A glutamate on one helix of the target, a peptidase M48 domain-containing protein from Bacteriovoracales, sat among arginines from the starting nanobody. The rest of the site combined polar helical surface with a largely hydrophobic loop.

Target sequence: MINAIKKTFTKNTEEQNLPLVDFSDPAHHWIVSNPHIFRFFQDILGQLDEEECESLASYGQLVFLESQGMYSSVIPSHGDKTFVLIYPQLLKLIRSADNEMAQAVIFHELGHLYYRHFTMRSQIGEMTKQIEADEFSIRHGHALGLFNFLKGMPITTEVSQRLEMIRLRT

Starting nanobody: QVQLVESGGGLVQAGDSLRLSCAASGRTESITAMGWFRQAPGKERERVASIRGIGGIPDYADSVKGRFTISRDNAKRTLYLQMNTLKPEDTAVYYCAARDFSAKRYWGQGTQVTVSS

Modelled complex:
């Protein structure tokens, strides 16, 4: 079989007995050096159930990096890691005393991974991907945070549709 | 580092009850979730029951709901699985598992449960 098929099999972190997030990785110094930020990420991981942890582990280890942009991005696995980029405006939300909107956004990004939106096998449209990612955030109790976050964004057809779907669920 | 040691397995008759224990040691303050898995010969390891979060809310596989009860004694750092109304299909090696705040999973060595008809 050819190399393209081998590249679709991301190493499973569970099979390697590794943490989903390695807080000893130097890339995570910005997290562990700040107790509030460290608690934020520990809380995120503590909300995942067994099946969710196993599903996310198929992308290797998650690495959260500070970078430049509007809120966040995901760089799907190349090798043993998947990168979640945290941009200044999301970092501001993470640092706030009430970081519920930040939790909602992080779970939305994890939802893209959980529902396999970055694999060659994904055949759903972009709007459906956004709704599925929103559902992951909602099922973890972050509907209000997600709603409030979206209300602060420029109005687009996508944002309007996502707001309406959350409203129907509340 | 977290170590898990199971006990309480054995041979029982269908309809019997059995209580499994899992003693946790090491950095137990880092544990955010614990649970029981089982693996029957020739089958994949499957989740049986788990308990996570501050409230200790249990979750069960459909095949054991109403028959098995998971509980945790934080003072003794021990996880329990009360197995009632055992069936031959419950025969498996039962594993204690835990996750820490980085979502790393730890396994015990397992304890055999055999239910004869």
């Amino acid at each position: 079989m050819i190399n393209a098929i081998k590249k679709t099999f991301t190493k499973n972190t569970e099979e390697q007995n590794l943490p989903l997030v390695d807080f000893s990785d130097p890339a995570h110094h910005w997290i562990v050096s700040n107790p509030h930020i460290f608690r934020f990420f520990q809380d995120i991981l503590g909300q995942l159930d067994e099946e969710e942890c196993e599903s996310l582990a198929s992308y290797g280890q998650l690495v959260f990096l500070e970078s430049q942009g509007m809120y966040s991005s995901v760089i799907p696995s190349h090798g043993d890691k998947t990168f979640v980029l945290i941009y200044p405006q999301l970092l501001k939300l993470i640092r706030s005393a009430d970081n519920e909107m930040a939790q909602a956004v992080i779970f939305h990004e994890l939802g893209h991974l959980y529902y396999r939106h970055f694999t060659m096998r994904s055949q759903i449209g972009e709007m459906t991907k956004q709704i599925e990612a929103d559902e992951f955030s909602i099922r973890h109790g972050h509907a209000l945070g997600l709603f409030n976050f979206l209300k602060g964004m420029p109005i687009t057809t996508e944002v309007s549709q996502r707001l309406e779907m959350i409203r129907l669920r509340t | 580092q977290v170590q898990l040691v199971e006990s309480g397995g054995g041979l029982v008759q269908a309809g019997d009850s059995l209580r499994l224990s899992c003693a946790a040691s090491g950095r137990t303050e880092s544990i955010t979730a614990m649970g029981w898995f089982r693996q029957a010969p020739g089958k994949e390891r499957e989740r049986v029951a788990s308990i996570r979060g501050i409230g200790g809310i249990p979750d069960y596989a459909d095949s054991v709901k109403g028959r098995f009860t998971i509980s945790r004694d934080n003072a003794k750092r021990t996880l329990y699985l009360q197995m009632n109304t055992l069936k031959p299909e419950d025969t498996a090696v039962y594993y204690c598992a835990a996750r820490d705040f980085s979502a790393k999973r730890y396994w015990g060595q397992g304890t055999q449960v055999t239910v004869s008809s």

Every structure and outcome here was computed, not measured. Numbering runs sequentially along each chain, without an antibody scheme, making that glutamate the target's Glu50. All changes were to the binder.

## Candidate 1: F101S

Phe101, in the binder's CDR3 loop, rested against target Phe23 and Gln42. With F101S, predicted binding fell sharply. No reliable binding position emerged, perhaps because serine offered too little nonpolar surface for this patch.

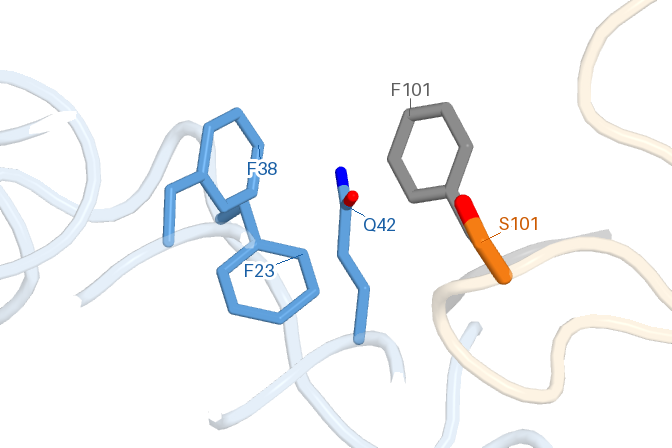
F101S overlaid on the earlier pose, with the old side chain gray, the new one orange, and target Phe23, Phe38 and Gln42 blue. Dashes in these pictures mark polar contacts in a single prediction; the text goes by what most predictions agree on, which may be fewer bonds.

## Candidate 2: R52M, S102A, A103T

In CDR2, Arg52 hydrogen-bonded to the backbone of target Gln47 and touched Asp49. In CDR3, Ser102 paired backbone to backbone with target Leu20 and Val21, while Ala103 touched Leu20. This variant was predicted to perform far worse than the running best. It could not be placed reliably, and no single change could be blamed.

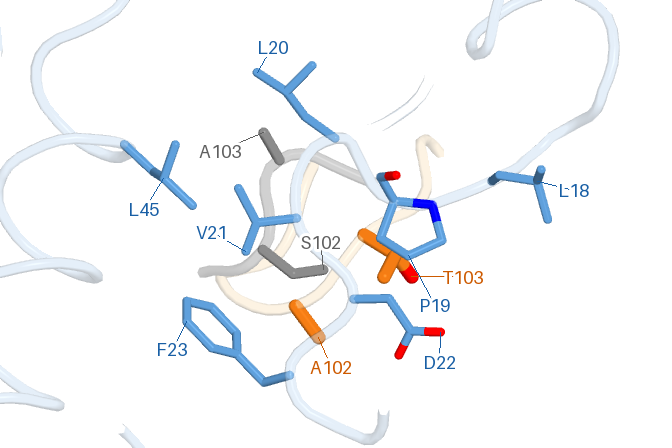
S102A and A103T overlaid on the earlier pose, near target Leu20, Val21 and Phe23.

## Candidate 3: R105L

Arg105 in CDR3 formed salt bridges with target Glu14, Glu50 and Glu54. The R105L form was modelled to grip much less tightly. Its placement was uncertain, plausibly because leucine brought no positive charge to this acidic patch.

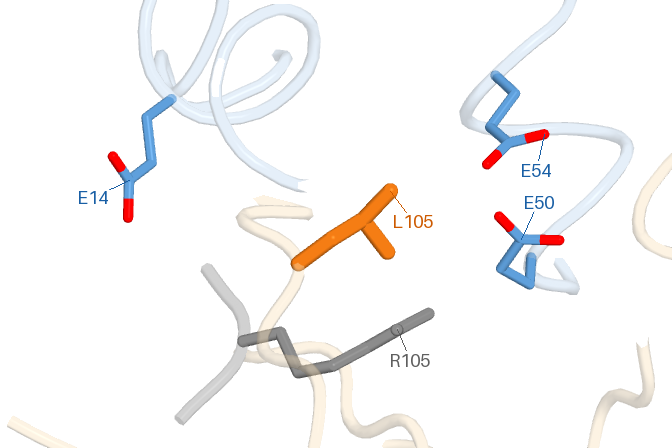
R105L with target Glu14, Glu50 and Glu54.

## Candidate 4: F101Y

This change added a hydroxyl to the ring lying against target Phe23 and Gln42. With F101Y, the prediction suggested, the binder might well bind less avidly.

Tyrosine kept those partners and reached target Phe38, and binder Arg99 gained a hydrogen bond to the backbone of target Leu48. However, binder Arg47 left target Glu50, and binder Arg99 and Arg105 lost their salt bridges to target Glu14. This mixed exchange did not clearly explain the decline.

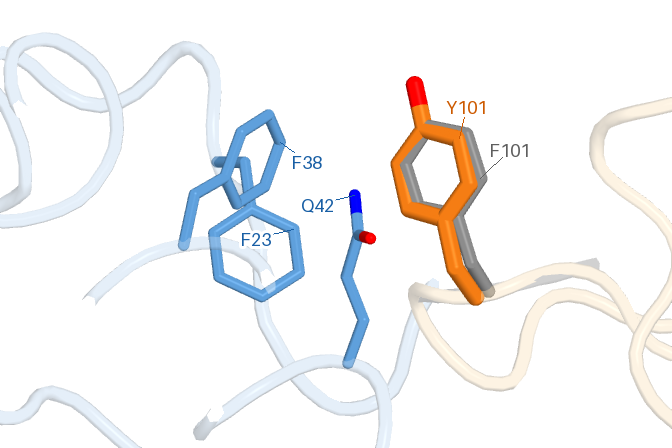
F101Y with target Phe23, Phe38 and Gln42.

## Candidate 5: S102D

Besides its backbone pairing, binder Ser102 touched target Phe23. The S102D variant was expected to bind far more weakly than the running best. No dependable complex emerged. Aspartate probably fitted poorly here, since burying a charge among hydrophobic residues is costly.

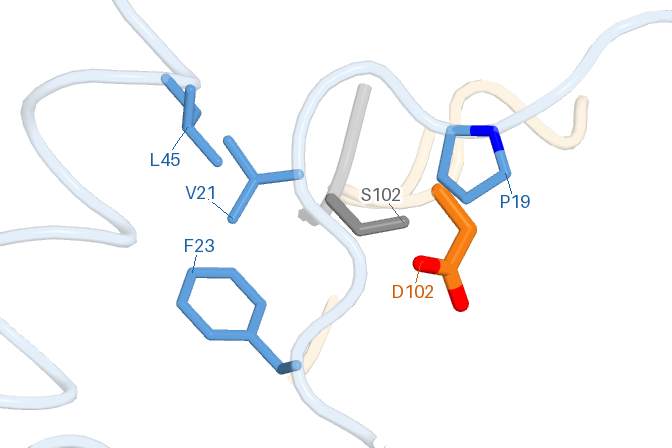
S102D with target Pro19, Val21, Phe23 and Leu45.

## Candidate 6: R105K

Lysine preserved the charge that Arg105 presented to target Glu14, Glu50 and Glu54. On this prediction, R105K would make binding much weaker.

Lysine still bridged to Glu50 and Glu54, and its backbone hydrogen-bonded to target Asn17, but it missed Glu14. Binder Arg99 also lost Glu14 while gaining the target's Leu48 backbone, and binder Arg47 left Glu50. Charge alone seemed insufficient: arginine's broad, flat tip may suit clustered carboxylates better.

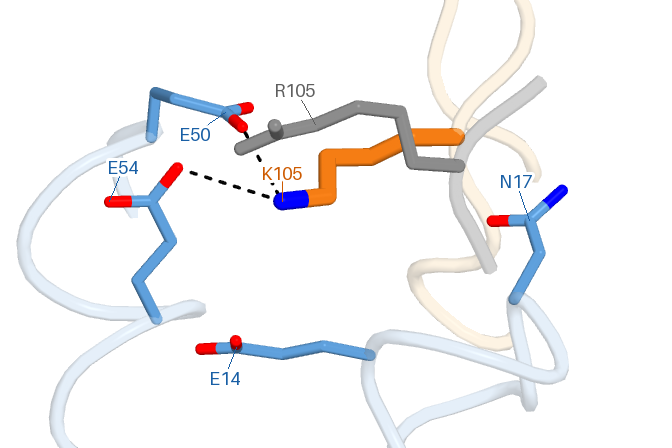
R105K with target Glu14, Asn17, Glu50 and Glu54.

## Candidate 7: R52Q, S102Y, A103Y

Binder Arg52 held the target's Gln47 backbone, while Ser102 and Ala103 lay along the target loop at Leu20. Together, these changes sent predicted binding steeply downward. No convincing arrangement was found. The tyrosines may have crowded the loop, though their effect was inseparable from losing the arginine.

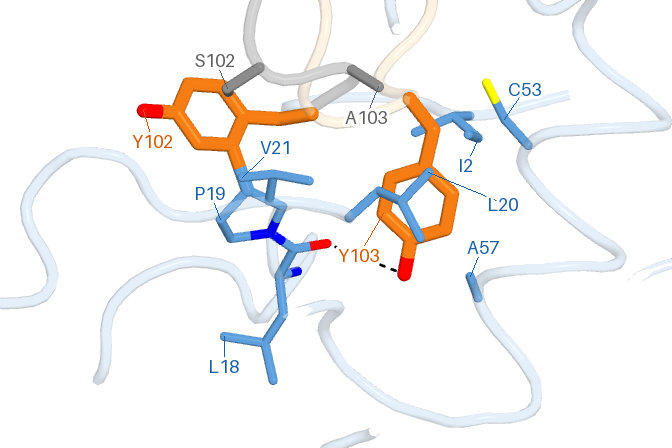
S102Y and A103Y with target residues including Pro19, Leu20 and Val21.

## Candidate 8: S102W

Tryptophan replaced the little serine beside target Leu20, Val21 and Phe23. In the model, the variant performed far worse than the running best. Its position was unresolved, and a likely reason was that the bulky ring kept the backbones too far apart to pair.

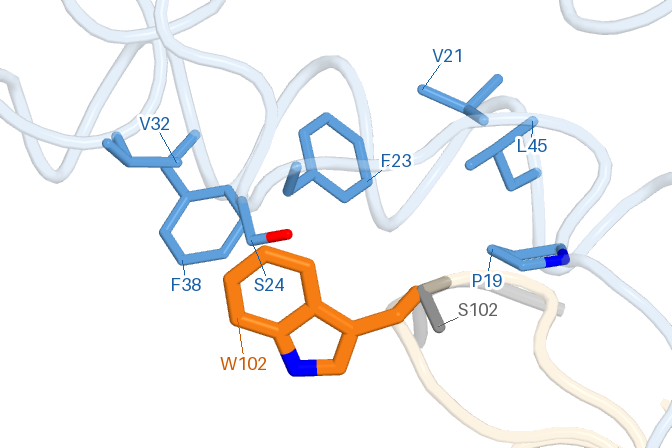
S102W with target residues including Val21, Phe23, Phe38 and Leu45.

## Candidate 9: R52L

Here Arg52, the partner of target Gln47 and Asp49, changed alone. The R52L form had a much looser predicted grip. It lacked a well-defined placement, possibly because leucine's side chain can neither donate a hydrogen bond nor complement a nearby aspartate.

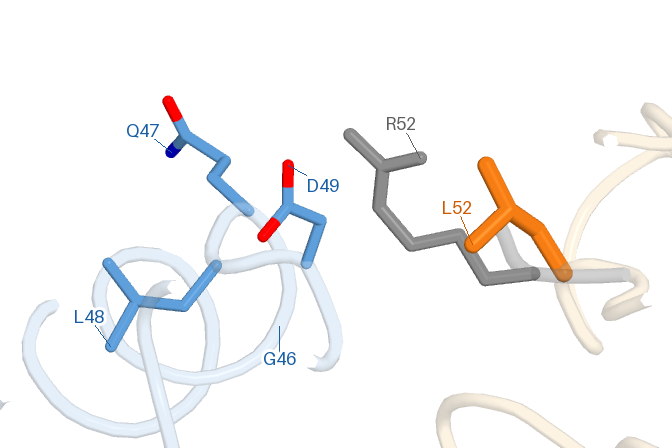
R52L overlaid on the earlier pose, with target Gly46, Gln47, Leu48 and Asp49.

## Candidate 10: G53F, P58T, F101V

Gly53 and Pro58 in CDR2 had no consistent contact with the target, whereas Phe101 met target Phe23 and Gln42. With these changes, the binder was predicted to bind more avidly, and it replaced the starting design as the running best.

Val101 touched only Gln42, and neither Phe53 nor Thr58 steadily engaged the target. Binder Ile54 now met target Gly46, and binder Arg99 bonded to the target's Leu48 backbone, although the salt bridges to Glu14 disappeared. CDR2 may have settled into a more useful shape, but no change could be credited individually.

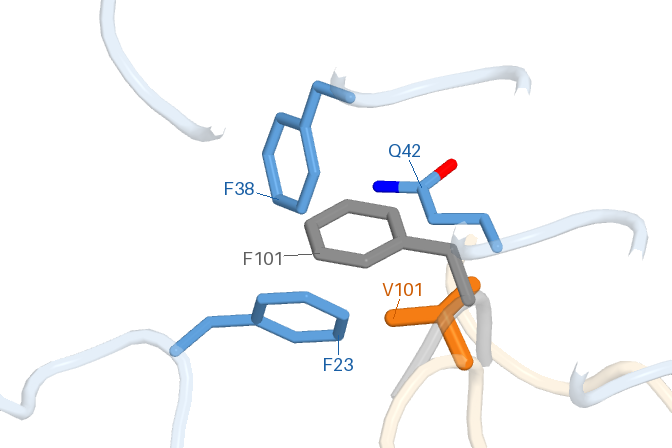
F101V with target Phe23, Phe38 and Gln42.

## Candidate 11: R52K, K104L, R105S

In the new running best, Arg52 held target Gln47, Lys104 lay along target Asn17, Leu18 and Pro19, and Arg105 bridged to target Glu50 and Glu54. One would expect this variant to bind far more weakly. It yielded no trustworthy complex. That fitted the earlier sensitivity of both arginines, leaving the effect of K104L unknown.

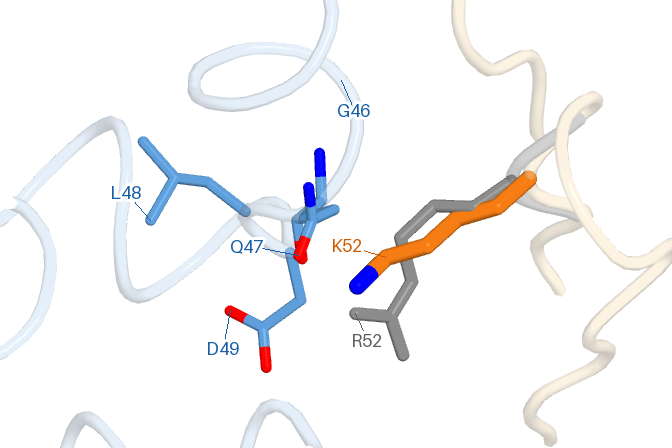
R52K overlaid on the earlier pose, near target Gln47 and Asp49.

## Candidate 12: R52D, R99M, A103V

Binder Arg99 bridged to target Glu50, bonded to the Leu48 backbone and touched Cys53. Binder Arg52 met target Gln47 and Asp49, and Ala103 met target Leu20. By this prediction, the changes would weaken binding greatly. The binder's position became uncertain. Removing positive charges and adding a negative one probably suited this acidic surface poorly.

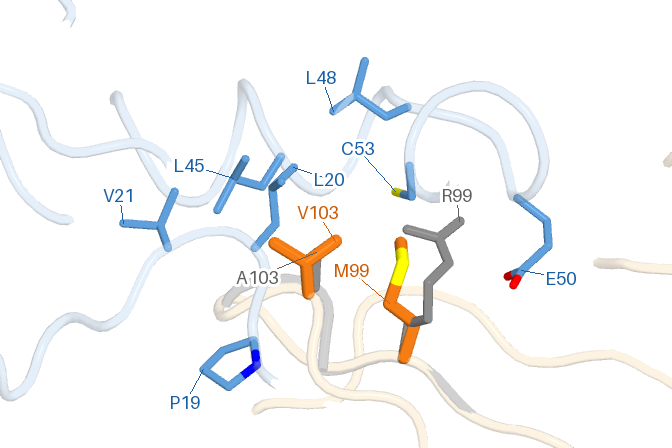
R99M and A103V overlaid on the earlier pose, near target Leu20, Leu48, Glu50 and Cys53.

## Candidate 13: V101L

Binder Val101 leaned on target Gln42. With V101L, computed binding dropped sharply. Leucine touched the same glutamine, so the contacts did not explain the loss.

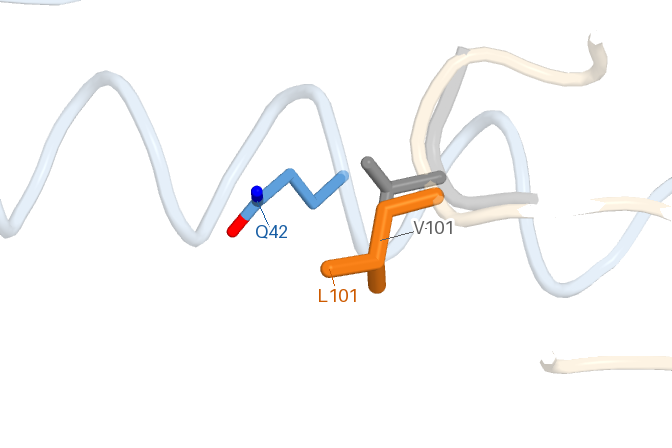
V101L with target Gln42.

## Candidate 14: S102R

Binder Ser102 still paired with target Leu20 and Val21 and touched Phe23. The S102R variant was predicted to fare far worse than the running best. No clear binding mode emerged. With acidic, aromatic and basic replacements all disfavored, limited room seemed the simplest explanation.

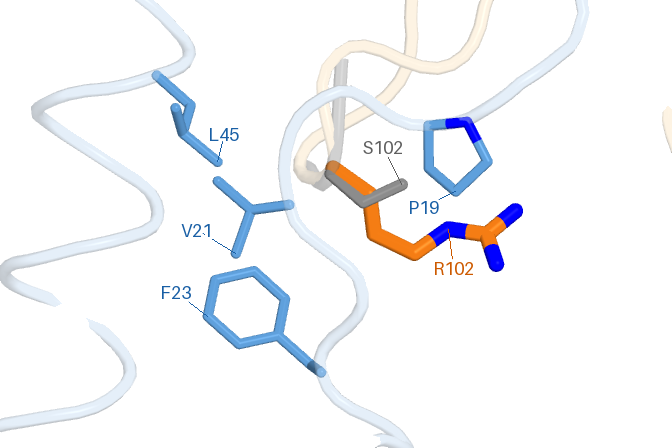
S102R with target Pro19, Val21, Phe23 and Leu45.

## Candidate 15: T32I, R99T, S102H

Thr32 in CDR1 only grazed target Gly46, while Arg99 engaged target Leu48, Glu50 and Cys53, and Ser102 paired with the target loop. This form was modelled to hold the target much less tightly. Its placement was unreliable. A lost salt bridge and crowding at position 102 were both plausible causes, though neither was isolated.

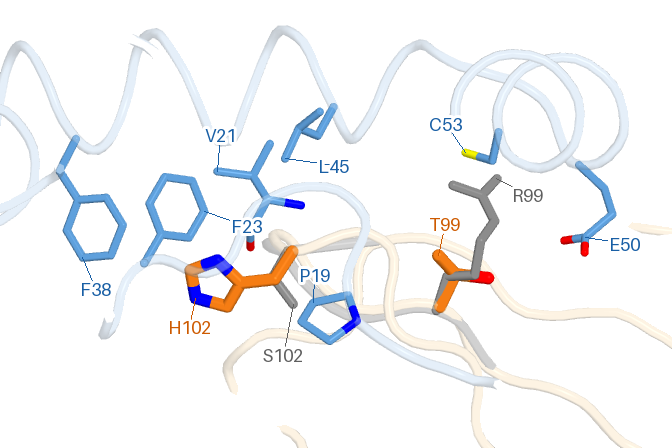
R99T and S102H overlaid on the earlier pose, near target Val21, Phe23, Glu50 and Cys53.

## Candidate 16: V101Y

Tyrosine replaced the valine resting on target Gln42. With V101Y, the binder was expected to bind more avidly, and it became the running best.

Tyr101 kept Gln42 and added target Phe23 and Phe38, so aromatic packing probably helped. Tyrosine had lost to phenylalanine in candidate 4, but here it was compared with valine, in a binder carrying G53F and P58T. Phenylalanine was never tried at position 101 in that setting.

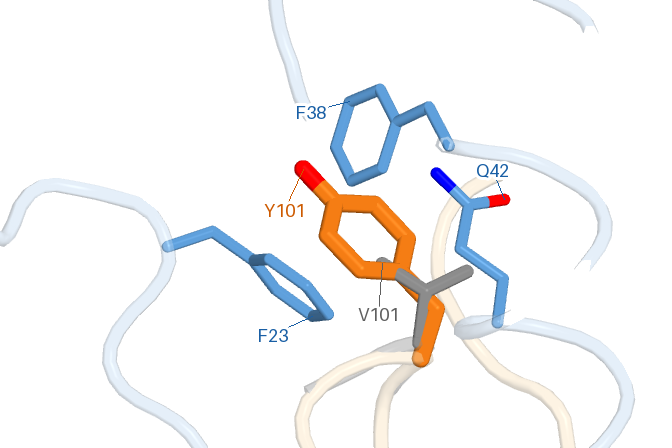
V101Y with target Phe23, Phe38 and Gln42.

## What this target wants

The best design overall carried G53F, P58T and F101Y. It was predicted to bind better than the start, with a confidently modelled interface.

Final sequence: QVQLVESGGGLVQAGDSLRLSCAASGRTESITAMGWFRQAPGKERERVASIRFIGGITDYADSVKGRFTISRDNAKRTLYLQMNTLKPEDTAVYYCAARDYSAKRYWGQGTQVTVSS

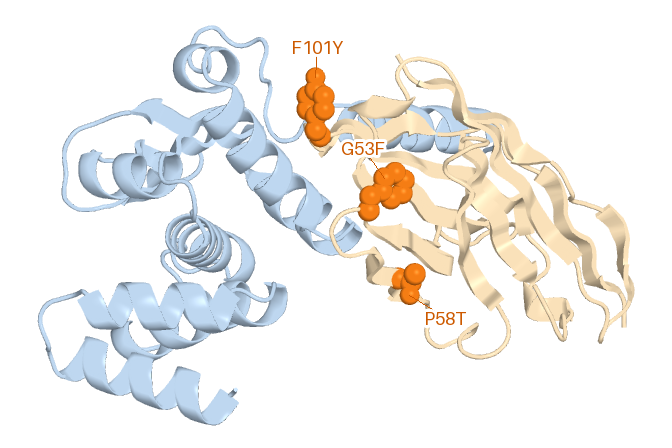
The final complex, with the target pale blue, the binder pale orange, and the G53F, P58T and F101Y side chains as orange spheres.

The predictions favored arginines facing the target's acidic surface: binder Arg52 at target Gln47 and Asp49, and binder Arg99 and Arg105 at target Glu50. Leucine was a poor substitute at 52 or 105, as was even lysine at 105. The case for Arg99 was less direct, since it never changed alone.

Along the target loop, they favored a small serine at binder position 102, its backbone paired with target Leu20 and Val21. Bulky or charged side chains there were the clearest thing to avoid. Binder Ala103 and Lys104 added packing, though neither was tested separately.

At binder position 101, the predictions favored tyrosine over valine or leucine against target Phe23, Phe38 and Gln42, with binder Phe53 and Thr58 in place and Ile54 resting on target Asp43 and Gly46. That tyrosine is best carried together with the CDR2 changes, because on its own it lowered predicted binding.